# Side-chain swaps in a nanobody against Kin17

The starting design was a 126-residue nanobody directed at a rosid protein, the DNA/RNA-binding Kin17 WH-like domain-containing protein. Residues are numbered sequentially along each chain, not by an antibody scheme.

Target: MGKNDFLTPKEIANRIKAKGLQKLRSYCQICQKQCRDLNEFKCHCMSESHQRQMQIFGGNPIHRIVVGYSEKFEQNFVDLMKRSHRFSRVAATVVYNEFINDRHHVHMNSTQWATLTEFVEHLGRTGKCEVDQTENGCFITYIDRDSEGYIPQNA

Starting nanobody: QVQLVESGGGLVQAGGSLRLSCAASGRITRNYRIGWFRQAQGKEREFVATISLRRGHTYYTNSVKGRFTISRDDATNTVYLQMNSLKPEDTAIYYCAAVRLGRSTKIYKPESYDYWGQGTQVTVSS

The predicted pose of the binder on its target:
Amino acid sequence: MGKNDFLTPKEIANRIKAKGLQKLRSYCQICQKQCRDLNEFKCHCMSESHQRQMQIFGGNPIHRIVVGYSEKFEQNFVDLMKRSHRFSRVAATVVYNEFINDRHHVHMNSTQWATLTEFVEHLGRTGKCEVDQTENGCFITYIDRDSEGYIPQNA
Amino acid sequence: QVQLVESGGGLVQAGGSLRLSCAASGRITRNYRIGWFRQAQGKEREFVATISLRRGHTYYTNSVKGRFTISRDDATNTVYLQMNSLKPEDTAIYYCAAVRLGRSTKIYKPESYDYWGQGTQVTVSS
Repeated sequence: MGKNDFLTPKEIANRIKAKGLQKLRSYCQICQKQCRDLNEFKCHCMSESHQRQMQIFGGNPIHRIVVGYSEKFEQNFVDLMKRSHRFSRVAATVVYNEFINDRHHVHMNSTQWATLTEFVEHLGRTGKCEVDQTENGCFITYIDRDSEGYIPQNA
Repeated sequence: QVQLVESGGGLVQAGGSLRLSCAASGRITRNYRIGWFRQAQGKEREFVATISLRRGHTYYTNSVKGRFTISRDDATNTVYLQMNSLKPEDTAIYYCAAVRLGRSTKIYKPESYDYWGQGTQVTVSS
């Protein structure tokens, strides 16, 4: 990495954001290891230490591991909505930023969803949240079955 | 299965008001979203306003914010669009549209709505 002395404030901010996004994608959930970038992550995934951690999972196919983390990611995200945003309409990015501030959060790159938008669409499809993708952002509202008089989508 | 009937269109002078109604029949429940769209002559159909029947959350296109209000009457299963301070550029055919919540998430897109009314003409003269 070169020096930042000649970048504009906007260019510096964009670069910090891009680096943060790369770090989120460069986390090995199985080994609980934060890699510095995607190249280090790829090398880690081929390493003997990673393969030993995979053996602890009992040789489960990667698909079952991804399903397990996807379920935990969803449960923890919905629990955050229930605890902190139960009755309010809130930007999906605001909730996600709260979610990833927990150092023990399940990382999205270990799940079946590639983007926050993809995950949020899933929440809408499965009836966990009301989802409003607008021209100005994506907003979500928790669906509380106890207080909403919930009616199943396929009834 | 779901039928939508718009009413309330007509001719009005600039600065005037109209209230459009969208009477929904069939299996419209609180699990639906109702939107209003409009199409001016020679233009594409554009989003105006939408309301979730579950919680009453609304969203408006920028050009109508502060002038138009979307609302509902749960007792009559009717959604209204109150249009105040009308301008000639509001002249269009206004369409009511519906979709089951969760079926689509892009609430401002016409392709996100499954059921459509026939449309009602609104003409705003100078």

The nanobody sat along a target strand running from C129 to T134. In its CDR1, R33 formed salt bridges with target E130 and D132. In CDR2, S52 hydrogen-bonded to target E130, R55 and H57 lay against target T141, and Y59 reached the loop at target E135 and N136. In CDR3, T105 through Y108 followed the strand, with T105 and I107 making backbone-to-backbone hydrogen bonds to target Q133.

All structures and effects here were computed, not measured, with each outcome resting on how a predicted interface was rated. Each round applied swaps to the best nanobody so far, the working design, and was compared with it.

## Round 1: Y32I, R55T and V99M

With Y32I, R55T and V99M, the nanobody was predicted to bind better, and all three were carried forward. Its R55 had paired with target E148 and hydrogen-bonded to the backbone of target Y142. The shorter T55 instead touched and hydrogen-bonded to target E130, while nanobody R54 and T58 picked up target I143 and R89, respectively. Positions 32 and 99 had no steady contact before or after. The CDR2 rearrangement may have helped, but no swap was tested alone.

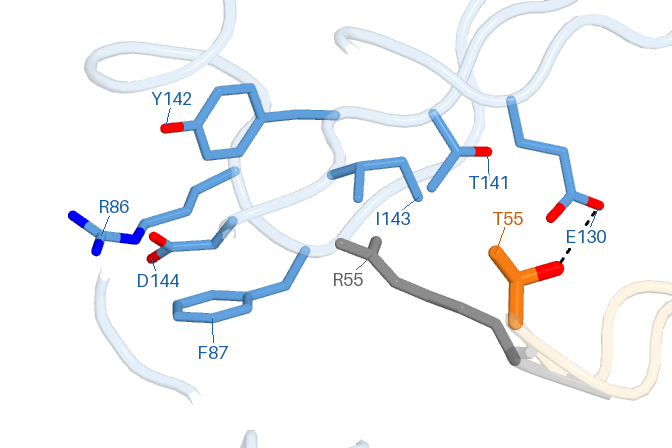
R55T near target E130, T141 and Y142, with the old side chain gray, the new one orange and target residues blue. Here and below, any dashes link polar atoms that lie close in one sampled model; the description keeps to bonds found in a majority of the models.

## Round 2: Y59R

Y59R in CDR2 sharply decreased predicted affinity and was discarded. The tyrosine had rested on target T134 and hydrogen-bonded to target E135, whereas the variant could not be placed reliably. Arginine might seem a natural partner for that glutamate, but the flat ring and its hydroxyl probably mattered more than charge.

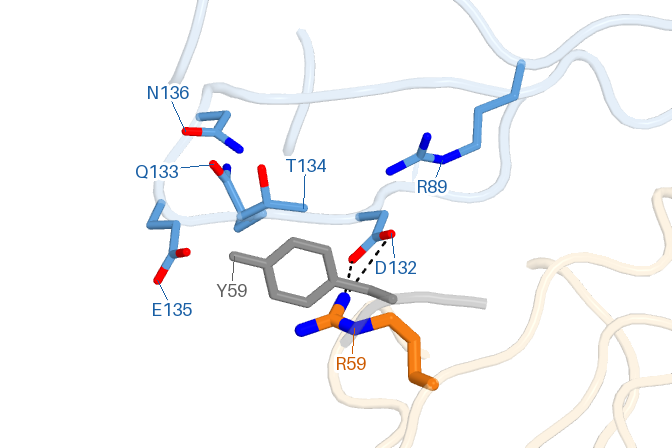
Y59R beside target T134, E135 and N136.

## Round 3: S52K and I107K

The pair S52K and I107K came out far behind in the prediction and was not kept. Nanobody S52 had hydrogen-bonded to target E130, and I107 had fitted against target D132 and T134. No dependable binding mode remained. Although the strand is acidic, either lysine may have been too long for its place.

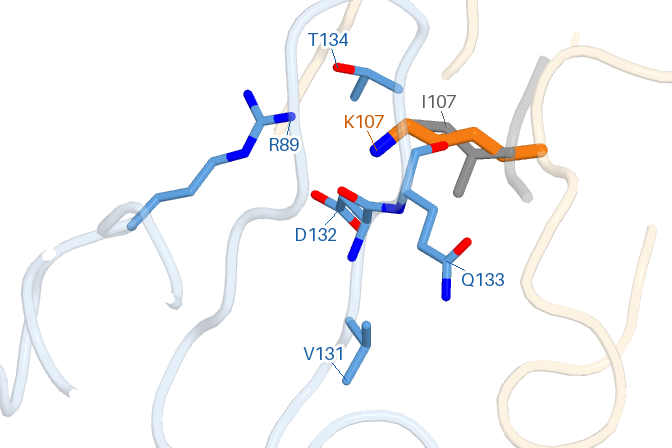
I107K near target D132 and T134, with the variant overlaid on the earlier design's pose.

## Round 4: I107A

On its own, I107A was predicted to diminish binding greatly, so isoleucine stayed. The variant's position on the target became uncertain. Alanine can still make the backbone hydrogen bond to target Q133, which suggests that the isoleucine side chain was needed too, filling the space over target D132 and T134.

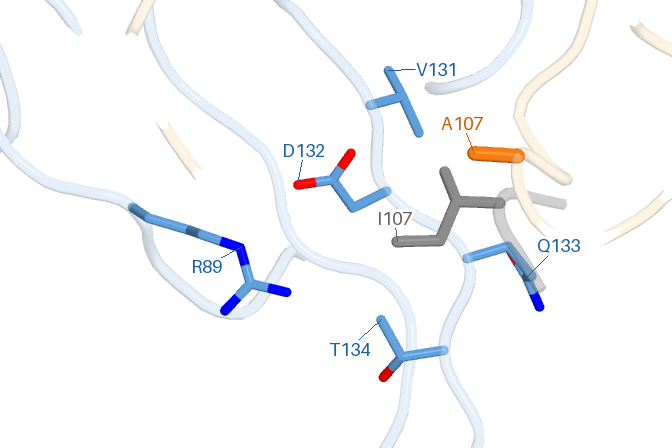
I107A beside target D132, Q133 and T134.

## Round 5: N31I

Predicted affinity increased with N31I in CDR1, and the swap joined the working design. Neither residue held a steady contact, but the nanobody shifted on the target. Its I32 now lay against target E130, and its R54 gained a salt bridge to that glutamate and a hydrogen bond to the backbone of target Y142. Nanobody T55 let go of target E130, and H57 lost a hydrogen bond to target T141. The benefit was presumably indirect, perhaps through the shape of CDR1.

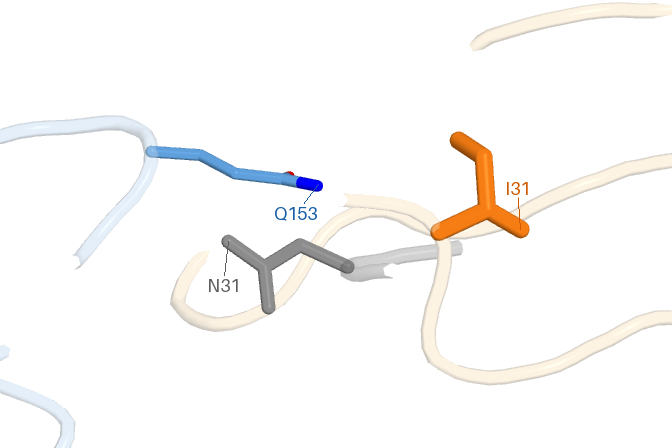
N31I with target Q153.

## Round 6: T29S and R30S

T29S with R30S left predicted binding about the same, and neither was adopted. Both original CDR1 residues had only grazed target Y150. Afterwards, nanobody S29 had no steady partner, S30 brushed target Q153, and R54 met target Y150. These marginal contacts with the target's tail apparently counted for little.

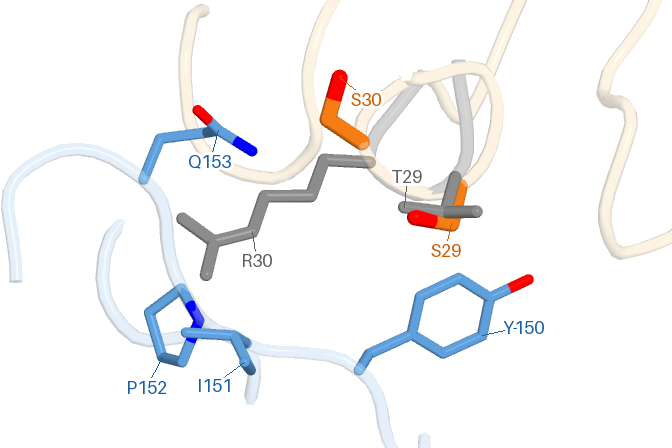
T29S and R30S near target Y150 through Q153.

## Round 7: R30Y, R33N and T105R

A variant carrying R30Y, R33N and T105R was predicted to bind far worse and was dropped. It had no convincing placement. Asparagine could not reproduce the salt bridges from nanobody R33 to target E130 and D132, and arginine is much larger than T105, which had nestled against target V131 and Q133. Either change seems a likelier cause than the one at peripheral position 30, though they were not separated.

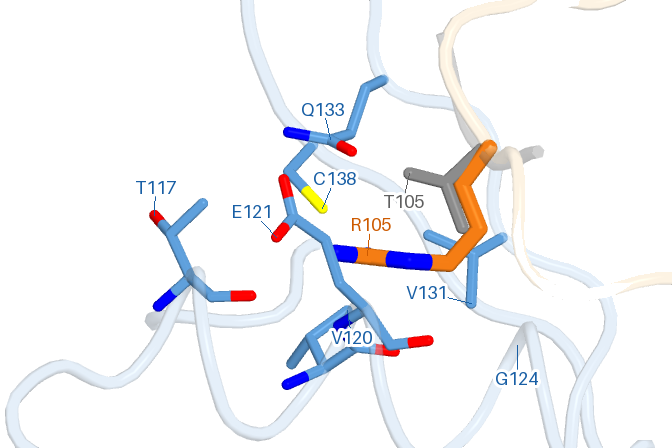
T105R near target E121, V131 and Q133, with the variant overlaid on the earlier design's pose.

## Round 8: K106Q

K106Q in CDR3 came out behind in the prediction, and lysine was retained. Both side chains leaned on target Q133, so that contact did not explain the result. Farther away, hydrogen bonds disappeared between nanobody R54 and target Y142, and between nanobody Y59 and target E135. Removing a positive charge near an acidic surface may also have contributed.

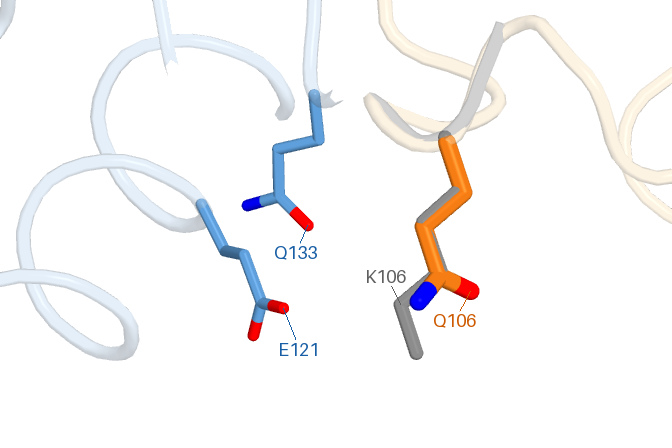
K106Q beside target E121 and Q133.

## Round 9: R54F, Y59D and L101N

Together, R54F, Y59D and L101N caused a large drop in predicted affinity and were rejected. No trustworthy complex emerged. The swaps removed nanobody R54's charge from beside target E130, put an acid where the ring had met target T134 and E135, and made polar the leucine that had touched target Y150. Any of these could have been costly.

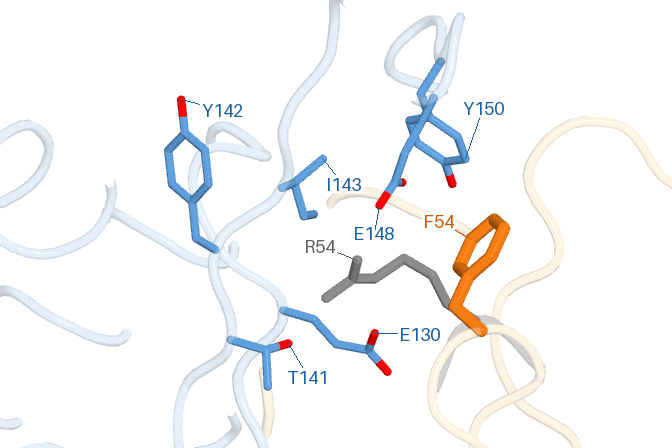
R54F near target E130, Y142 and I143, with the variant overlaid on the earlier design's pose.

## Round 10: I28T

I28T made no real difference in the prediction and was left out. Neither side chain at this CDR1 position engaged the target steadily. Nanobody Y59 lost a hydrogen bond to target E135, so that bond alone was apparently not decisive.

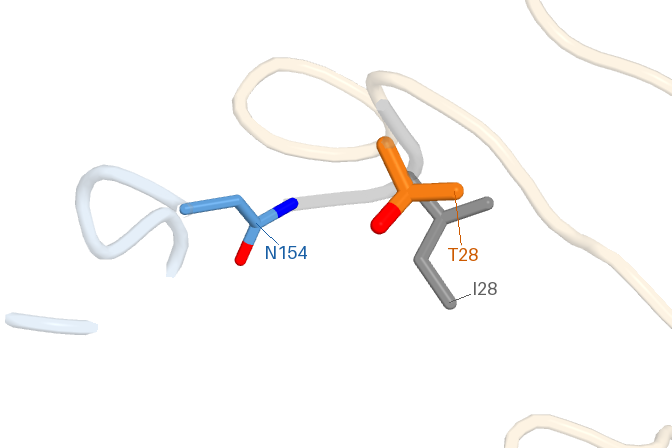
I28T with target N154.

## Round 11: R54K, H57Y and I107H

The combination of R54K, H57Y and I107H was predicted to bind much worse, leaving the working design unchanged. Its docking was unresolved. Lysine preserved the charge that nanobody R54 had offered target E130, and tyrosine enlarged the ring that had met target R89. Histidine replaced the isoleucine over target D132 and T134, a plausible cause given round 4, though not an isolated one.

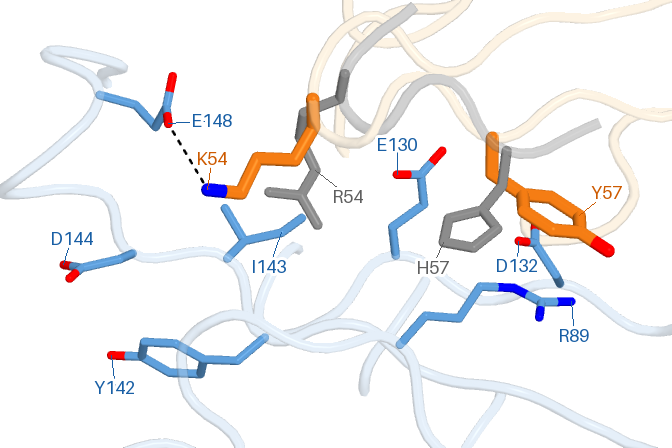
R54K and H57Y near target R89, E130 and Y142.

## Round 12: I31Y, R54S and G102S

I31Y, R54S and G102S were predicted to diminish binding and were set aside. The nanobody shifted, with its Y31 hydrogen-bonding to the backbone of target E148 and Y150, and its S102 reaching target R125, P152 and Q153. Its T55 also returned to target E130. However, nanobody S54 only skimmed that glutamate, without the arginine's salt bridge or bond to target Y142, and I32 lost its contact. New interactions with the tail apparently did not make up for losses at the strand.

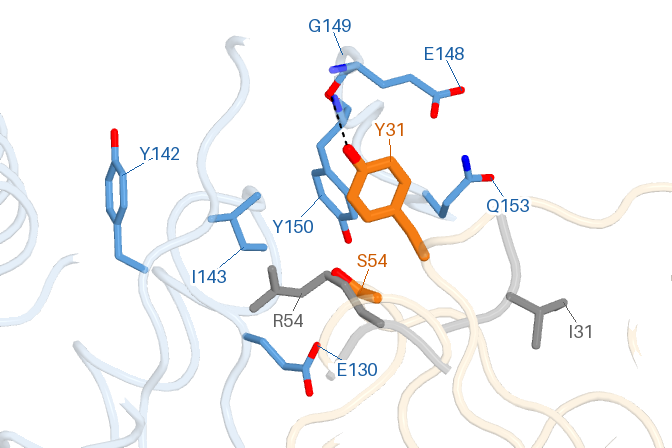
R54S and I31Y near target E130, Y142, E148 and Y150.

## Round 13: I107F

Predicted affinity fell steeply with I107F, which was not kept. The modelled nanobody no longer had a well-defined seat. Phenylalanine is hydrophobic like isoleucine, but bulkier and flat. Since the smaller alanine also fared badly, the site over target D132 and T134 seemed to demand a particular size and shape.

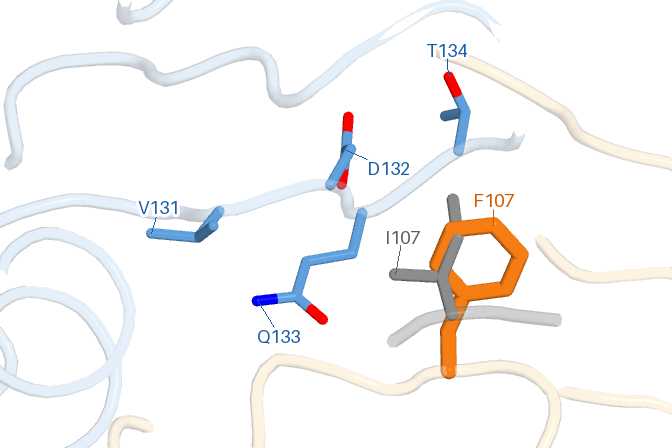
I107F beside target D132, Q133 and T134.

## Round 14: Y59R and Y108K

Y59R paired with Y108K finished far behind in the prediction, and both tyrosines stayed. Nanobody Y108 had covered target Q133 through E135, with Y59 also meeting the end of that stretch. With basic side chains in their place, no reliable arrangement was found. Y59R had already been very damaging alone, so the effect of Y108K remained unknown.

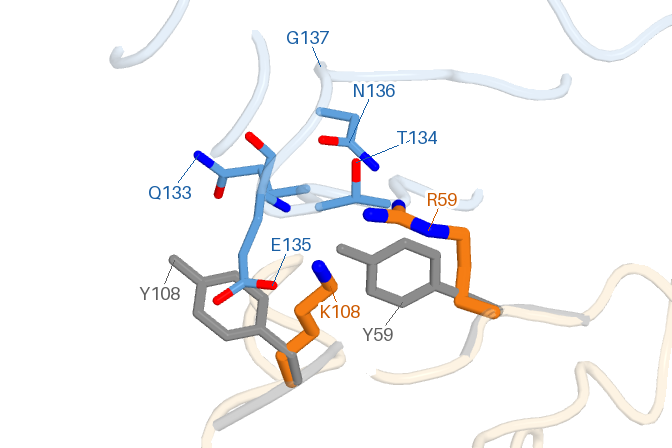
Y59R and Y108K near target Q133 through N136, with the variant overlaid on the earlier design's pose.

## Round 15: T29K, R54P and G102K

With T29K, R54P and G102K, the nanobody was predicted to bind far worse, and none was carried forward. Its orientation was left in doubt. Proline removed the salt bridge to target E130 and may have distorted CDR2. Lysine at 102 added bulk and positive charge where glycine had just reached target G124 and R125. Position 29 had been tolerant of serine, but blame could not be assigned.

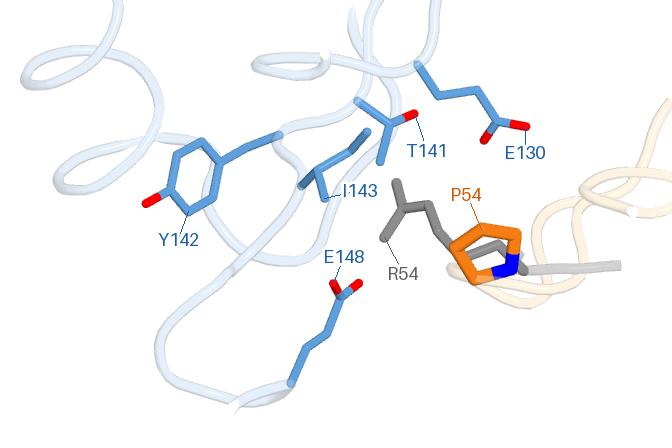
R54P near target E130, Y142 and I143.

## Round 16: R54S and I107W

R54S with I107W greatly decreased predicted affinity and was discarded. This variant lacked a credible fit, whereas the one carrying R54S in round 12 had still docked. That points tentatively to tryptophan being too bulky against target D132 and T134, on top of the lost salt bridge to target E130.

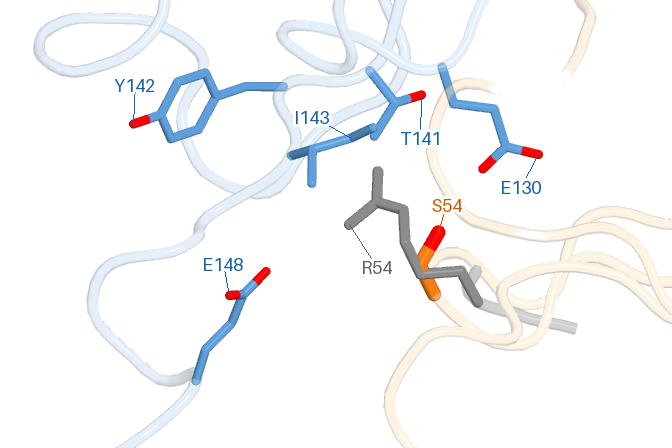
R54S near target E130, T141 and Y142.

## Round 17: R103Y and S104G

R103Y and S104G were predicted to boost binding, and both entered the working design. Neither CDR3 position had a steady target contact before or after, but nearby L101 gained one with target G127. Glycine may have let the loop settle differently, though the contacts explained little and neither swap was tested alone.

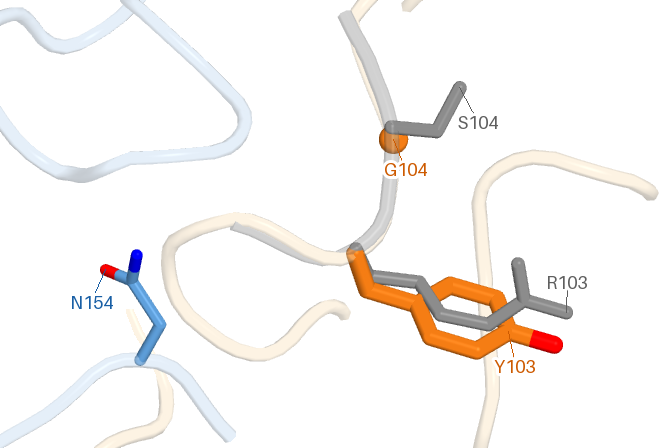
R103Y and S104G with target N154.

## The final design

The best design overall carried N31I, Y32I, R55T, V99M, R103Y and S104G. It was predicted to bind far better than the start, with moderate confidence in the modelled interface.

Final nanobody: QVQLVESGGGLVQAGGSLRLSCAASGRITRIIRIGWFRQAQGKEREFVATISLRTGHTYYTNSVKGRFTISRDDATNTVYLQMNSLKPEDTAIYYCAAMRLGYGTKIYKPESYDYWGQGTQVTVSS

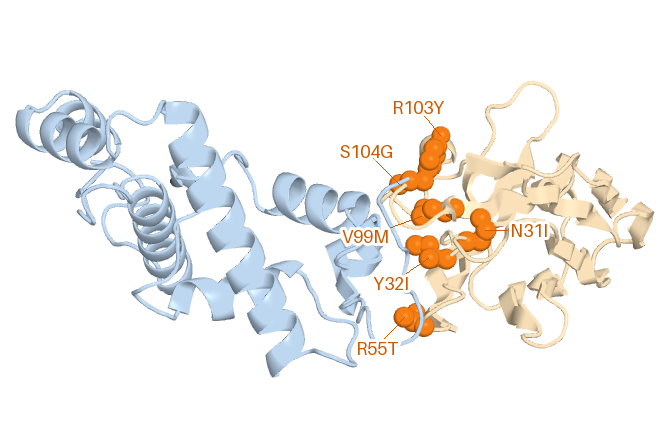
The whole final complex, with the target pale blue, the nanobody pale orange and side chains that differ from the start as orange spheres.

## What this target wants from a binder

The predictions favored a firm hold on the target strand from E130 to T134. At its acidic E130 and D132, the nanobody supplied arginines at 33 and 54, a small hydrogen-bonding serine at 52 and an isoleucine at 32. Every variant lacking either arginine fell behind, though always with other swaps present.

Along the strand, the predictions favored keeping nanobody T105 through Y108 and their backbone pairing with target Q133. Position 107 needed the medium-sized, branched isoleucine over both alanine and phenylalanine. Lysine was preferred to glutamine at 106, and tyrosine to arginine at 59, beside target T134 and E135. Nanobody H57 against target R89, and L101 against target G127, I143 and I151, completed the interface.

The predictions argued against replacing these fitted side chains with basic ones merely because the target is acidic, or trading strand contacts for contacts with the tail. They favored preserving the core and varying neighboring loop positions, such as 31 and the 103–104 pair, which helped without steadily touching the target.